Target, a HEAT repeat domain-containing protein from Pseudomonas: MDANNPALDALIKVLKDKNEDPEVRVGAAVGLGHAGGPKALEALQAVLIHFSSSPAEIRAATAIAIGQLIGRETGDVTAAPRTQE

Starting antibody Fv: VH: EVQLQESGPSLVKPSQTLSLTCSVTGDSIPFGFWSWIRKFPGNKLEYMGYIDYQGVTNYHPSLKSRISITRDTSKNQYYLQLNSVTTEDTATYYCARLSGKYWGQGTSVTVSS VL: DIVLTQSPATLSVTPGDSVSLSCRASQSVDTNLHWYQQKSHESPRLLIKYASNRMSGIPSRFSGSGSGTDFTLSINSVETEDFGMYFCQQLQDSPRTFGGGTKLEIK

Modelled complex:
Amino acid sequence: MDANNPALDALIKVLKDKNEDPEVRVGAAVGLGHAGGPKALEALQAVLIHFSSSPAEIRAATAIAIGQLIGRETGDVTAAPRTQE
Amino acid sequence: EVQLQESGPSLVKPSQTLSLTCSVTGDSIPFGFWSWIRKFPGNKLEYMGYIDYQGVTNYHPSLKSRISITRDTSKNQYYLQLNSVTTEDTATYYCARLSGKYWGQGTSVTVSS
Amino acid sequence: DIVLTQSPATLSVTPGDSVSLSCRASQSVDTNLHWYQQKSHESPRLLIKYASNRMSGIPSRFSGSGSGTDFTLSINSVETEDFGMYFCQQLQDSPRTFGGGTKLEIK
């Protein structure tokens, strides 16, 4: 995964920004799950590790995004990602 | 600008189903998280639940056996059904976006014989 | 469920007074706490998100502080349009819960 991808960096910033509306942060988590790669996975995992810093809805969306990312990268595509993008 | 408006009956008899509609303008139901909240006599607020952009719901555990939140994206509406109501369900019911930025005006519902 | 206890239940003040409203959580909610105002016959209005972030259009006399379990909403120089109910809401854990409210009324 390209470490200098500014679009990926923007999604990560939004996911971690407690000032953003929940819907926007969920969108960032979904986007990271679709983008994939080690940088996206690391950012998503960081949200779950810090449960006290993120609302329940963000933690739930992050868990779903991780599952979609891992399923896609392992060839387990029977559970196609749900997205409106 | 995003606007929400509740509609439905103002009086429901005990044991019946309370059904409310929230009509949304200025935003699309598939985008966002949409909630139902109620205020009891005495100013106690209860977060009842929400429906997310995928259609997945999250309900207050005490209501889980009686509540259903659904949506109709073609009408840009979402709905509350609360089964088997009692007088303790008498409240003002609000639809609201999960962020808390946008609320409907509220609709007063009385459960009485 | 996380319980939010607001105090005092009622605050009677004269316009121009400065006040502080307390919200205490039964367990840590980090900064996942919102403050709402609700005037008679109106819907709740989000004032402060995430403990301290004032919403656009909210006068600067409103401010929020705190983290963990203890939170404060401060109103410097109360104006007549400020009277009404104030509620805190936690969004740390599901279900989201509200405090019992503080009534701000004219003395």
């Amino acid at each position: 995964m390209d470490a200098n991808n500014p679009a990926l960096d923007a999604l990560i910033k939004v996911l971690k920004d407690k000032n953003e509306d929940p819907e926007v942060r969920v969108g960032a988590a979904v986007g990271l799950g679709h983008a994939g790669g080690p940088k996206a996975l690391e950012a998503l995992q960081a949200v779950l590790i810090h449960f006290s810093s993120s609302p329940a809805e963000i933690r739930a969306a992050t868990a779903i995004a991780i599952g979609q990312l891992i399923g896609r990268e392992t060839g387990d595509v029977t559970a196609a990602p749900r997205t409106q993008e | 600008e995003v606007q929400l408006q509740e509609s439905g009956p103002s009086l429901v008899k005990p044991s019946q189903t309370l059904s409310l509609t929230c009509s949304v303008t200025g935003d699309s139901i598939p985008f966002g998280f949409w909630s139902w909240i109620r205020k009891f006599p005495g100013n106690k607020l209860e977060y009842m639940g929400y429906i997310d952009y995928q259609g997945v719901t999250n309900y207050h555990p005490s209501l889980k056996s009686r509540i259903s939140i659904t949506r109709d994206t073609s009408k840009n509406q979402y709905y509350l059904q609360l089964n088997s109501v009692t007088t303790e369900d008498t409240a003002t019911y609000y639809c609201a976006r999960l962020s808390g930025k946008y609320w409907g005006q509220g609709t007063s519902v009385t459960v009485s014989s | 469920d996380i319980v939010l206890t607001q105090s005092p239940a009622t605050l009677s003040v004269t316009p121009g007074d400065s006040v502080s409203l307390s919200c205490r959580a039964s367990q840590s909610v980090d900064t996942n706490l919102h403050w709402y105002q609700q005037k008679s016959h109106e819907s709740p209005r989000l004032l402060i998100k995430y403990a301290s972030n004032r919403m656009s259009g909210i006068p600067s006399r409103f401010s929020g502080s705190g983290s963990g379990t203890d939170f404060t909403l401060s109103i410097n120089s109360v104006e007549t349009e400020d009277f009404g109910m104030y509620f805190c809401q936690q969004l740390q854990d599901s279900p989201r819960t509200f405090g019992g409210g503080t009534k701000l009324e004219i003395k």

The site on the target has two parts. One runs from a loop, Lys18 to Asp21, into a helix bearing Pro22, Glu23, Val26, Gly27 and Val30. The other spans Ser52 to Ala60, with Pro55 in a short loop between helices.

Binder residues are marked VH or VL, and unmarked residues are the target's. Numbering is sequential along each chain. All structures and outcomes here are predictions from a structural model, plausible but unverified by experiment.

## VH 32 and VL 53

Q: VH Gly32 in CDR-H1 grazes Glu23, and VL Asn53 in CDR-L2 grazes Asn19. What does VH Gly32Ser + VL Asn53Thr do?

A: The calculation favors it over the start, and both substitutions are kept. The new residues still only brush the target, but VH Phe31 now packs on Gly27 and Val30, and VH Phe33 trades Glu23 for Glu57. The benefit may be indirect, through a resettled CDR-H1, though neither substitution can be credited alone.

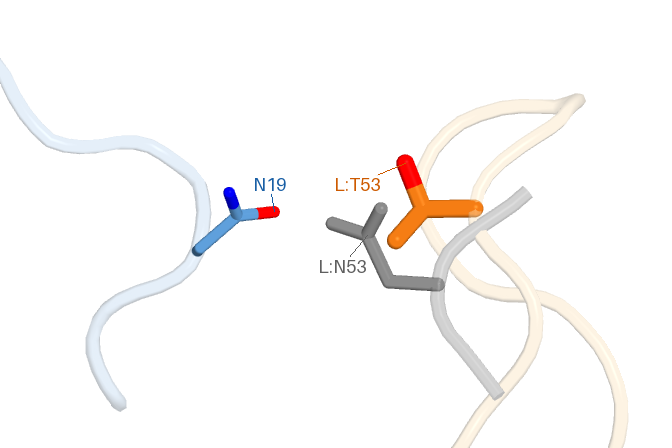
VL Asn53Thr beside Asn19, with the old side chain gray, the new one orange and the target blue. Dashes in these pictures mark polar contacts in a single prediction; the discussion ignores those that don't recur across predictions.

## VH 50 and VH 98

Q: VH Tyr50 in CDR-H2 lies against Glu57, and VH Leu98 in CDR-H3 against Pro22 and Glu57. How does VH Tyr50Asp + VH Leu98Asp fare?

A: It is far inferior by the score to the best design so far. The model finds no reliable way to dock it. Two carboxylates placed by Glu57 probably bring repulsion while removing packing surface.

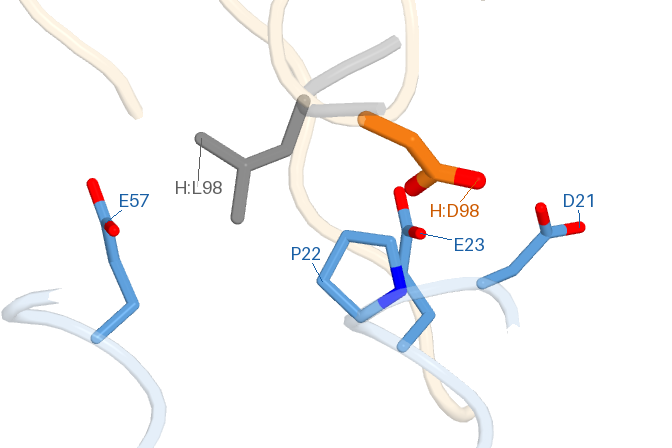
VH Leu98Asp, overlaid on the earlier design's pose, with Asp21, Pro22, Glu23 and Glu57.

## VL 96

Q: VL Arg96 in CDR-L3 forms a salt bridge with Glu57. What follows from VL Arg96Lys?

A: This variant is superior by the score and becomes the best design so far. Lysine keeps the bridge. VH Tyr50 gains a hydrogen bond to Glu57, the VH Phe33 backbone gains one to Glu23, and VL Asp30 pairs with Lys18, while VL Asp30 and VL Asn32 let go of Ser52. The slimmer cation may let its neighbors settle differently.

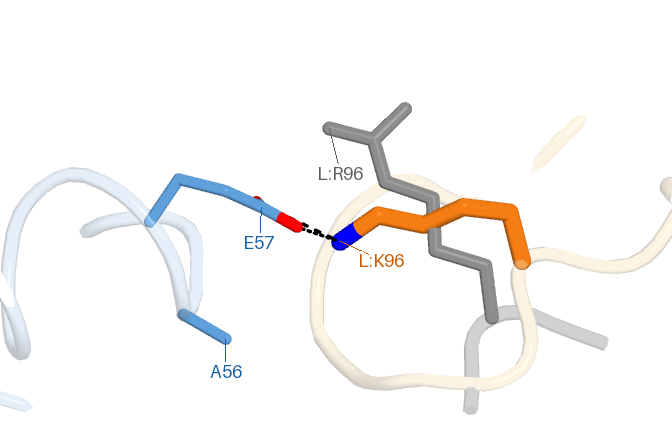
VL Arg96Lys with Ala56 and Glu57.

## VH 99

Q: VH Ser99 in CDR-H3 sits against Asp21 and Pro22. What is the effect of VH Ser99Gln?

A: The calculation strongly disfavors it. Glutamine stays on Pro22 and hydrogen-bonds to Glu57, but VH Tyr50 loses its own bond to Glu57, VH Leu98 slips off that residue, and the VL Asp30 bridge to Lys18 breaks. Despite some new packing nearby, the longer side chain seems to displace better contacts than it makes.

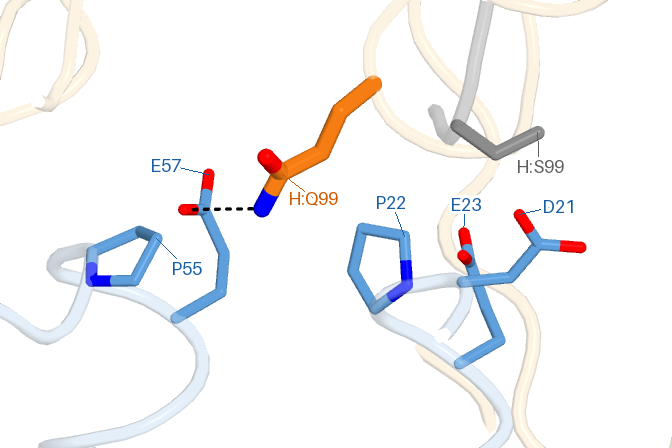
VH Ser99Gln among Asp21, Pro22, Glu23, Pro55 and Glu57.

## VL 30

Q: VL Asp30 in CDR-L1 pairs with Lys18 and rests on Ser53. What happens with VL Asp30His?

A: The score is essentially unchanged, and aspartate stays. Histidine keeps the Ser53 contact without the salt bridge, suggesting that this charge pair contributes little.

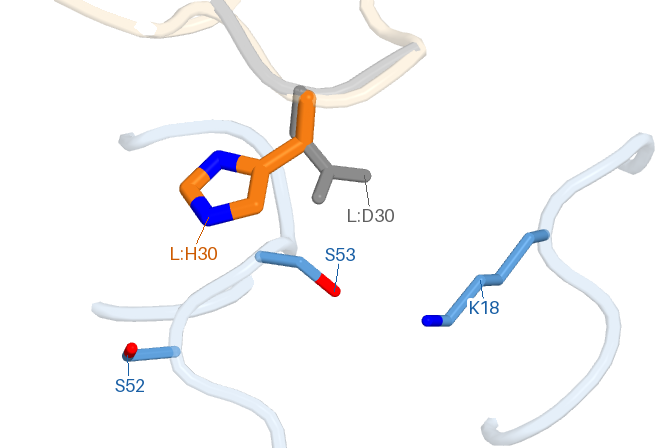
VL Asp30His with Lys18, Ser52 and Ser53.

## VH 50

Q: VH Tyr50 both packs on Glu57 and hydrogen-bonds to it. How does VH Tyr50Phe compare?

A: It is inferior by the score. The ring still packs, but the bond goes with the hydroxyl. VL contacts also shift, gaining at Ser52 and losing hydrogen bonds to Asn19 and Ala56. The hydroxyl probably helps satisfy the carboxylate of Glu57.

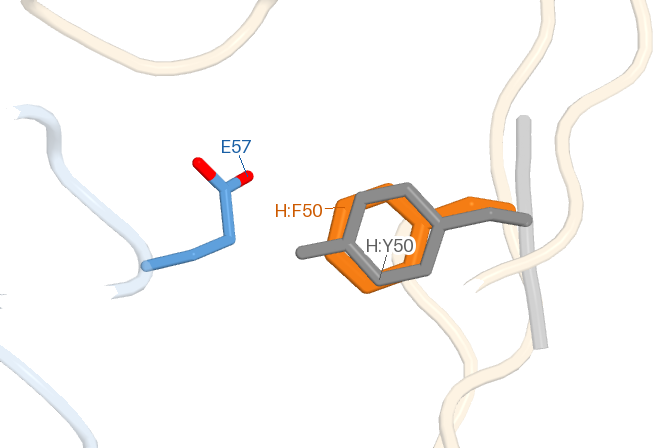
VH Tyr50Phe beside Glu57.

## VH 98 and VL 50

Q: VH Leu98 touches Pro22 and Glu57. VL Tyr50 in CDR-L2 lies on Lys18 and Asn19 and hydrogen-bonds to the Glu20 backbone. What about VH Leu98Glu + VL Tyr50His?

A: This pair is heavily disfavored by the calculation, and its placement on the target is uncertain. An acid next to Glu57 is again a likely cause, though the histidine may contribute.

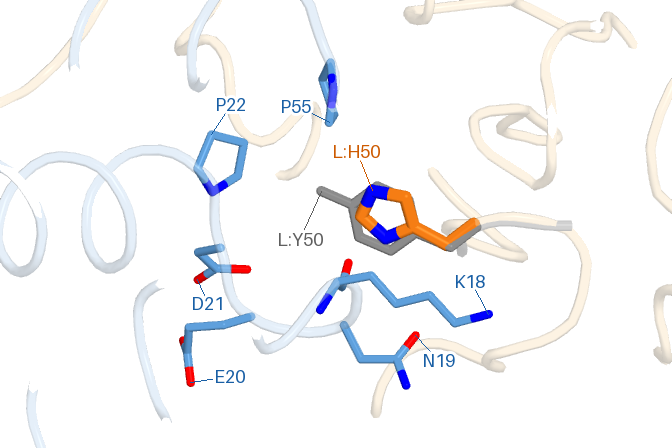
VL Tyr50His with Lys18 through Pro22, and Pro55.

## VH 31 and VL 53

Q: VH Phe31 in CDR-H1 covers Gly27 and Val30, and VL Thr53 hydrogen-bonds to Asn19. Where does VH Phe31Ser + VL Thr53Asn land?

A: By the score, it is greatly inferior. VL Asn53 keeps the bond to Asn19, but VH Ser31 only skims Glu23. The hydrogen bonds from VH Phe33 and VH Tyr50 also vanish, though small contacts appear elsewhere. Uncovering the nonpolar helix face, where glycine leaves room for a ring, is the likelier cost.

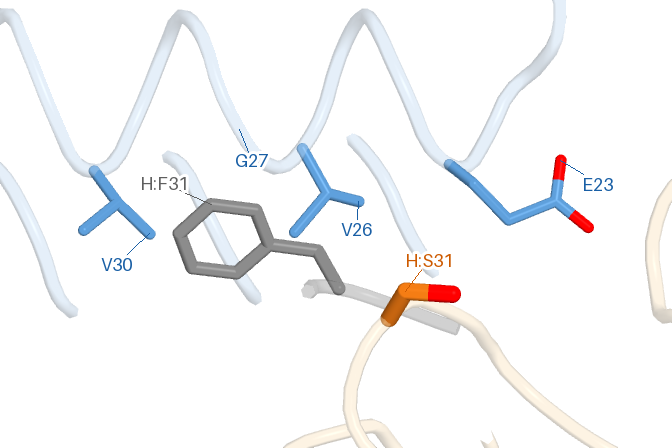
VH Phe31Ser with Glu23, Val26, Gly27 and Val30.

## VH 31, 33, 99 and VL 50

Q: VH Phe31 covers Gly27 and Val30, while VH Phe33 touches Glu23, Val26 and Glu57. VH Ser99 and VL Tyr50 line the stretch from Lys18 to Pro22. What comes of VH Phe31Val + VH Phe33Leu + VH Ser99Tyr + VL Tyr50Trp?

A: The calculation disfavors it by a wide margin and yields no dependable complex. Shrinking two rings on the helix while adding bulk by the loop plausibly spoils the fit, but the effects cannot be separated.

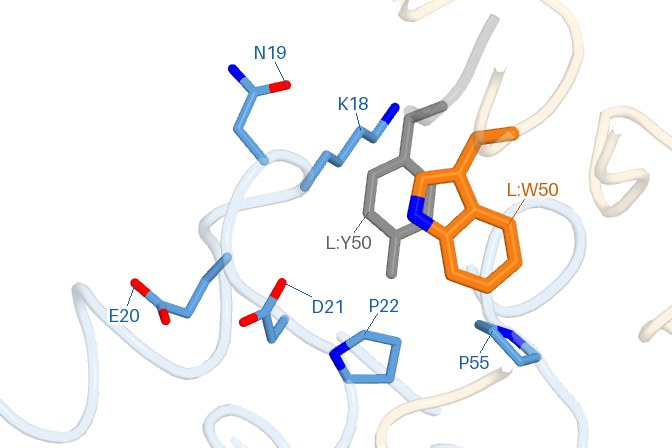
VL Tyr50Trp with Lys18 through Pro22, and Pro55.

## VH 50 again

Q: VH Tyr50 meets Glu57 with both ring and hydroxyl. What does VH Tyr50Gly do?

A: The variant is far inferior by the score. Glycine makes no lasting contact, and the VH Phe33 bond to Glu23 and the VL Asp30 bridge are lost too. Since phenylalanine costs less, the ring itself appears to matter.

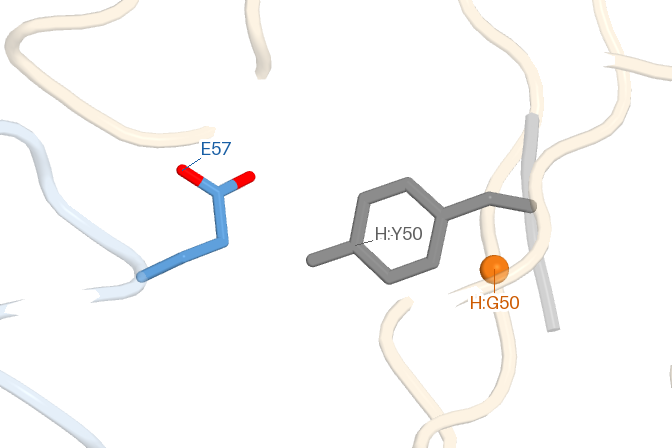
VH Tyr50Gly beside Glu57.

## VH 50, 53, 101 and VL 50

Q: VH Tyr50 bonds to Glu57, VH Tyr53 in CDR-H2 rests on Val26, VH Lys101 in CDR-H3 pairs with Asp21, and VL Tyr50 lies along Lys18 to Glu20. How does VH Tyr50Phe + VH Tyr53Phe + VH Lys101Arg + VL Tyr50Arg fare?

A: It is strongly disfavored by the calculation. Both phenylalanines still pack and VH Arg101 keeps the bridge, but the VH 50 hydrogen bond is gone. VL Arg50 bonds to the Lys18 backbone while bringing its positive charge near that lysine, which loses VL Asp30 as a partner. Repulsion probably adds to the cost already seen for VH Tyr50Phe.

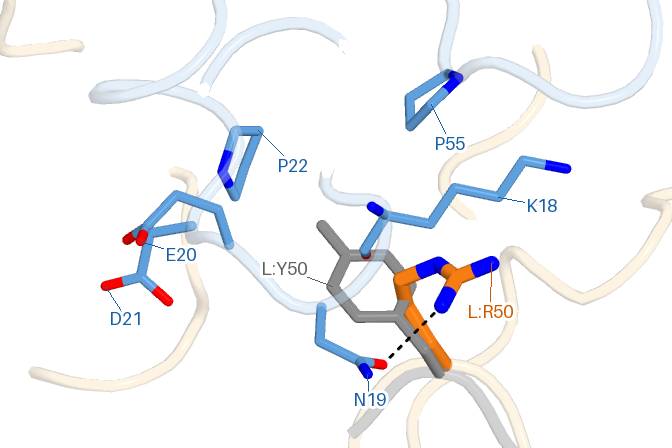
VL Tyr50Arg with Lys18 through Pro22, and Pro55.

## VH 31 and VH 99

Q: VH Phe31 lies over Gly27 and Val30, and VH Ser99 against Asp21 and Pro22. What is the result of VH Phe31Trp + VH Ser99Thr?

A: It proves much inferior by the score. Tryptophan extends its packing to Val26, threonine keeps only Pro22, and VH Leu98 comes off Pro22. Branching at VH 99 may crowd CDR-H3, but these modest changes do not fully explain the drop.

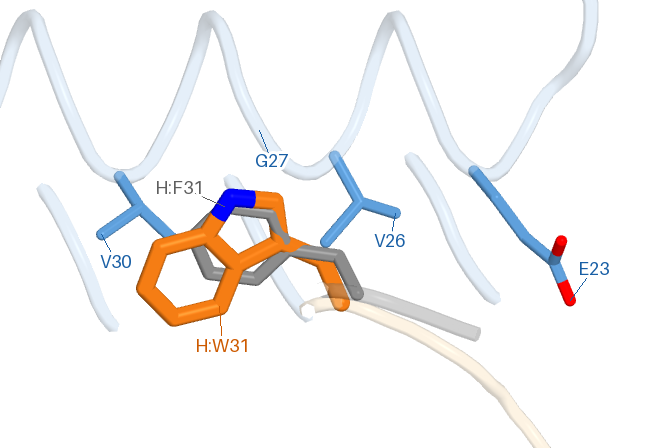
VH Phe31Trp with Glu23, Val26, Gly27 and Val30.

## VL 50, 91, 94 and 96

Q: VL Tyr50 lies along Lys18 to Glu20. In CDR-L3, VL Leu91 skims Pro55 to Glu57, VL Ser94 skims Glu57, and VL Lys96 pairs with Glu57. What does VL Tyr50Gln + VL Leu91Ile + VL Ser94Arg + VL Lys96Arg do?

A: The calculation favors it, and all four are carried forward. VL Gln50 keeps only the packing on Lys18, and VL Ile91 settles onto Pro55. VL Arg94 packs on Ala56 and joins the restored VL Arg96 in bridging to Glu57. Added positive charge and closer CDR-L3 packing are likely reasons, though no substitution is isolated.

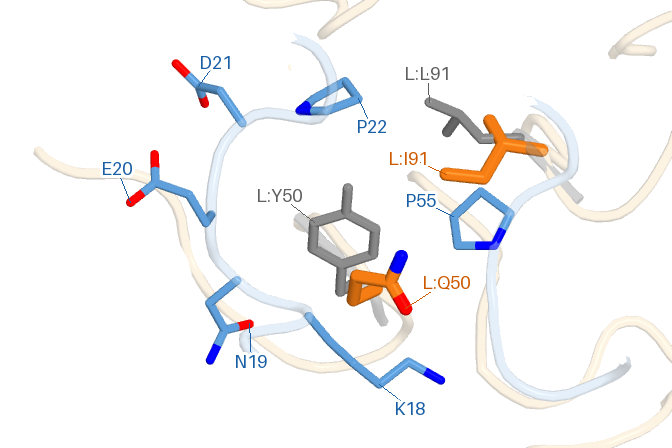
VL Tyr50Gln + VL Leu91Ile with Lys18 through Pro22, and Pro55.

## VH 99 and VL 30

Q: VH Ser99 now touches Pro22, and VL Asp30 contacts Lys18 and Ser53. How does VH Ser99Tyr + VL Asp30Glu compare?

A: Against the best design so far, it is far inferior by the score. Tyrosine spans Pro22 and Pro55, but VH Leu98 leaves Pro22 and VL Arg94 leaves Ala56. VL Glu30 turns to hydrogen-bond with Ser52. Because histidine is tolerated at VL 30, bulk at VH 99 is the stronger suspect.

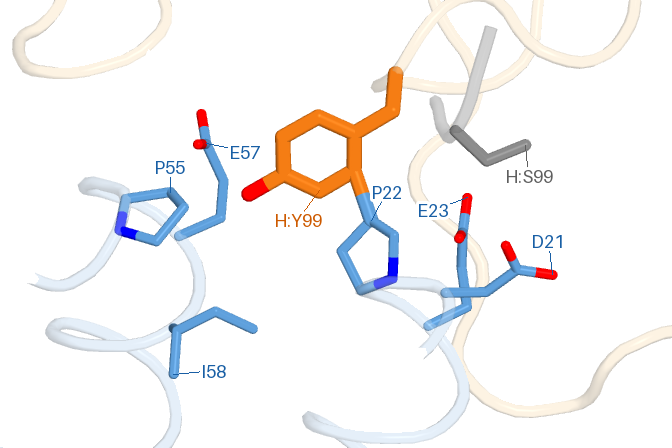
VH Ser99Tyr with Asp21, Pro22, Glu23, Pro55, Glu57 and Ile58.

## VH 99 again

Q: VH Ser99 rests on Pro22, next to Asp21. What follows from VH Ser99Arg?

A: The calculation disfavors it. Arginine packs on both residues and bridges to Asp21, but VH Lys101 loses its bridge there, as does VL Asp30 at Lys18. The new charge seems merely to displace an existing partner.

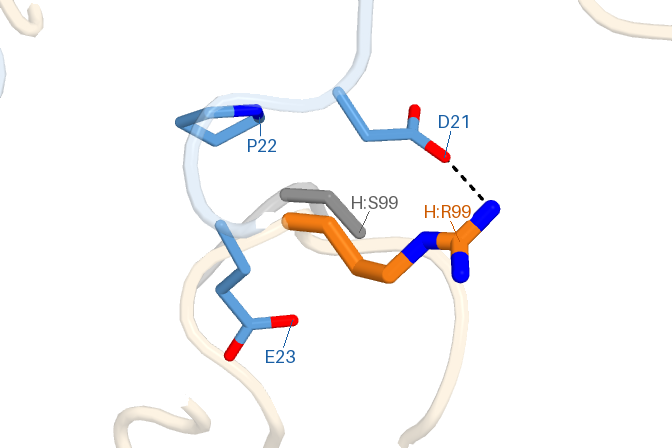
VH Ser99Arg with Asp21, Pro22 and Glu23.

## VH 33, 50, 97 and 101

Q: VH Phe33 touches Glu23, Val26 and Glu57, and VH Tyr50 bonds to Glu57. In CDR-H3, VH Arg97 pairs with Glu23 and VH Lys101 with Asp21. What about VH Phe33His + VH Tyr50Glu + VH Arg97Gly + VH Lys101Arg?

A: This variant is greatly inferior by the score. VH Arg101 holds Asp21, but histidine only grazes Glu23 and Glu57, and neither VH Glu50 nor VH Gly97 keeps a stable contact. VH Leu98 drifts to Glu23, and VL Arg94 leaves Ala56. Losing two aromatic contacts and a salt bridge together probably explains the fall.

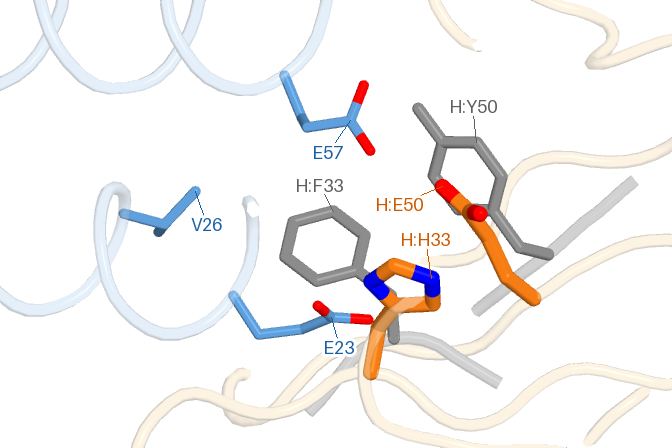
VH Phe33His + VH Tyr50Glu with Glu23, Val26 and Glu57.

## The resulting design

The best design overall differs from the start by VH Gly32Ser + VL Tyr50Gln + VL Asn53Thr + VL Leu91Ile + VL Ser94Arg. It is far superior to the start by the score, and its interface is predicted with confidence.

Its sequence: VH: EVQLQESGPSLVKPSQTLSLTCSVTGDSIPFSFWSWIRKFPGNKLEYMGYIDYQGVTNYHPSLKSRISITRDTSKNQYYLQLNSVTTEDTATYYCARLSGKYWGQGTSVTVSS VL: DIVLTQSPATLSVTPGDSVSLSCRASQSVDTNLHWYQQKSHESPRLLIKQASTRMSGIPSRFSGSGSGTDFTLSINSVETEDFGMYFCQQIQDRPRTFGGGTKLEIK

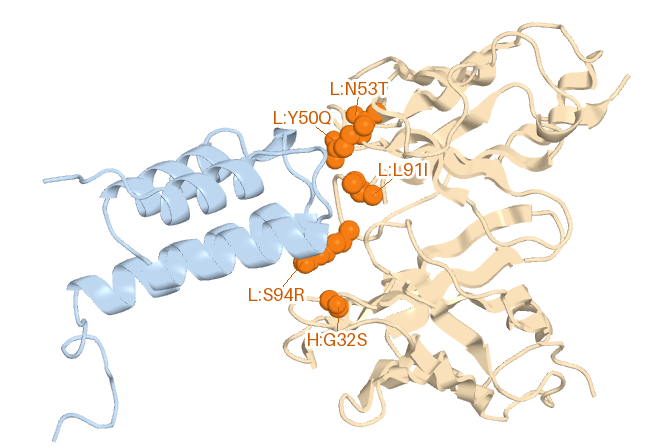
The whole complex, with the target pale blue, the binder pale orange and side chains that differ from the start as orange spheres.

## What this target wants

The predictions favor positive charges facing the target's acids: VL Arg94 and arginine or lysine at VL 96 for Glu57, VH Arg97 for Glu23, and VH Lys101 for Asp21. Glu57 also prefers both the ring and the hydroxyl of VH Tyr50. VL Asp93 pairs with Arg59 and the VL Gln92 backbone bonds to Ala56, though neither position is varied.

Favored designs cover Val26, Gly27 and Val30 with the rings of VH Phe31, VH Phe33 and VH Tyr53, and the prolines with VH Leu98 and VL Ile91. VH 99 does best as a small serine, VL 50 accepts a neutral glutamine, and VL 30 can do without its charge.

The predictions argue against acids at VH 50 or VH 98, a positive charge at VL 50 beside Lys18, larger side chains at VH 99, and smaller ones in place of the CDR-H1 rings. Several of these lessons rest on combined substitutions and are correspondingly tentative.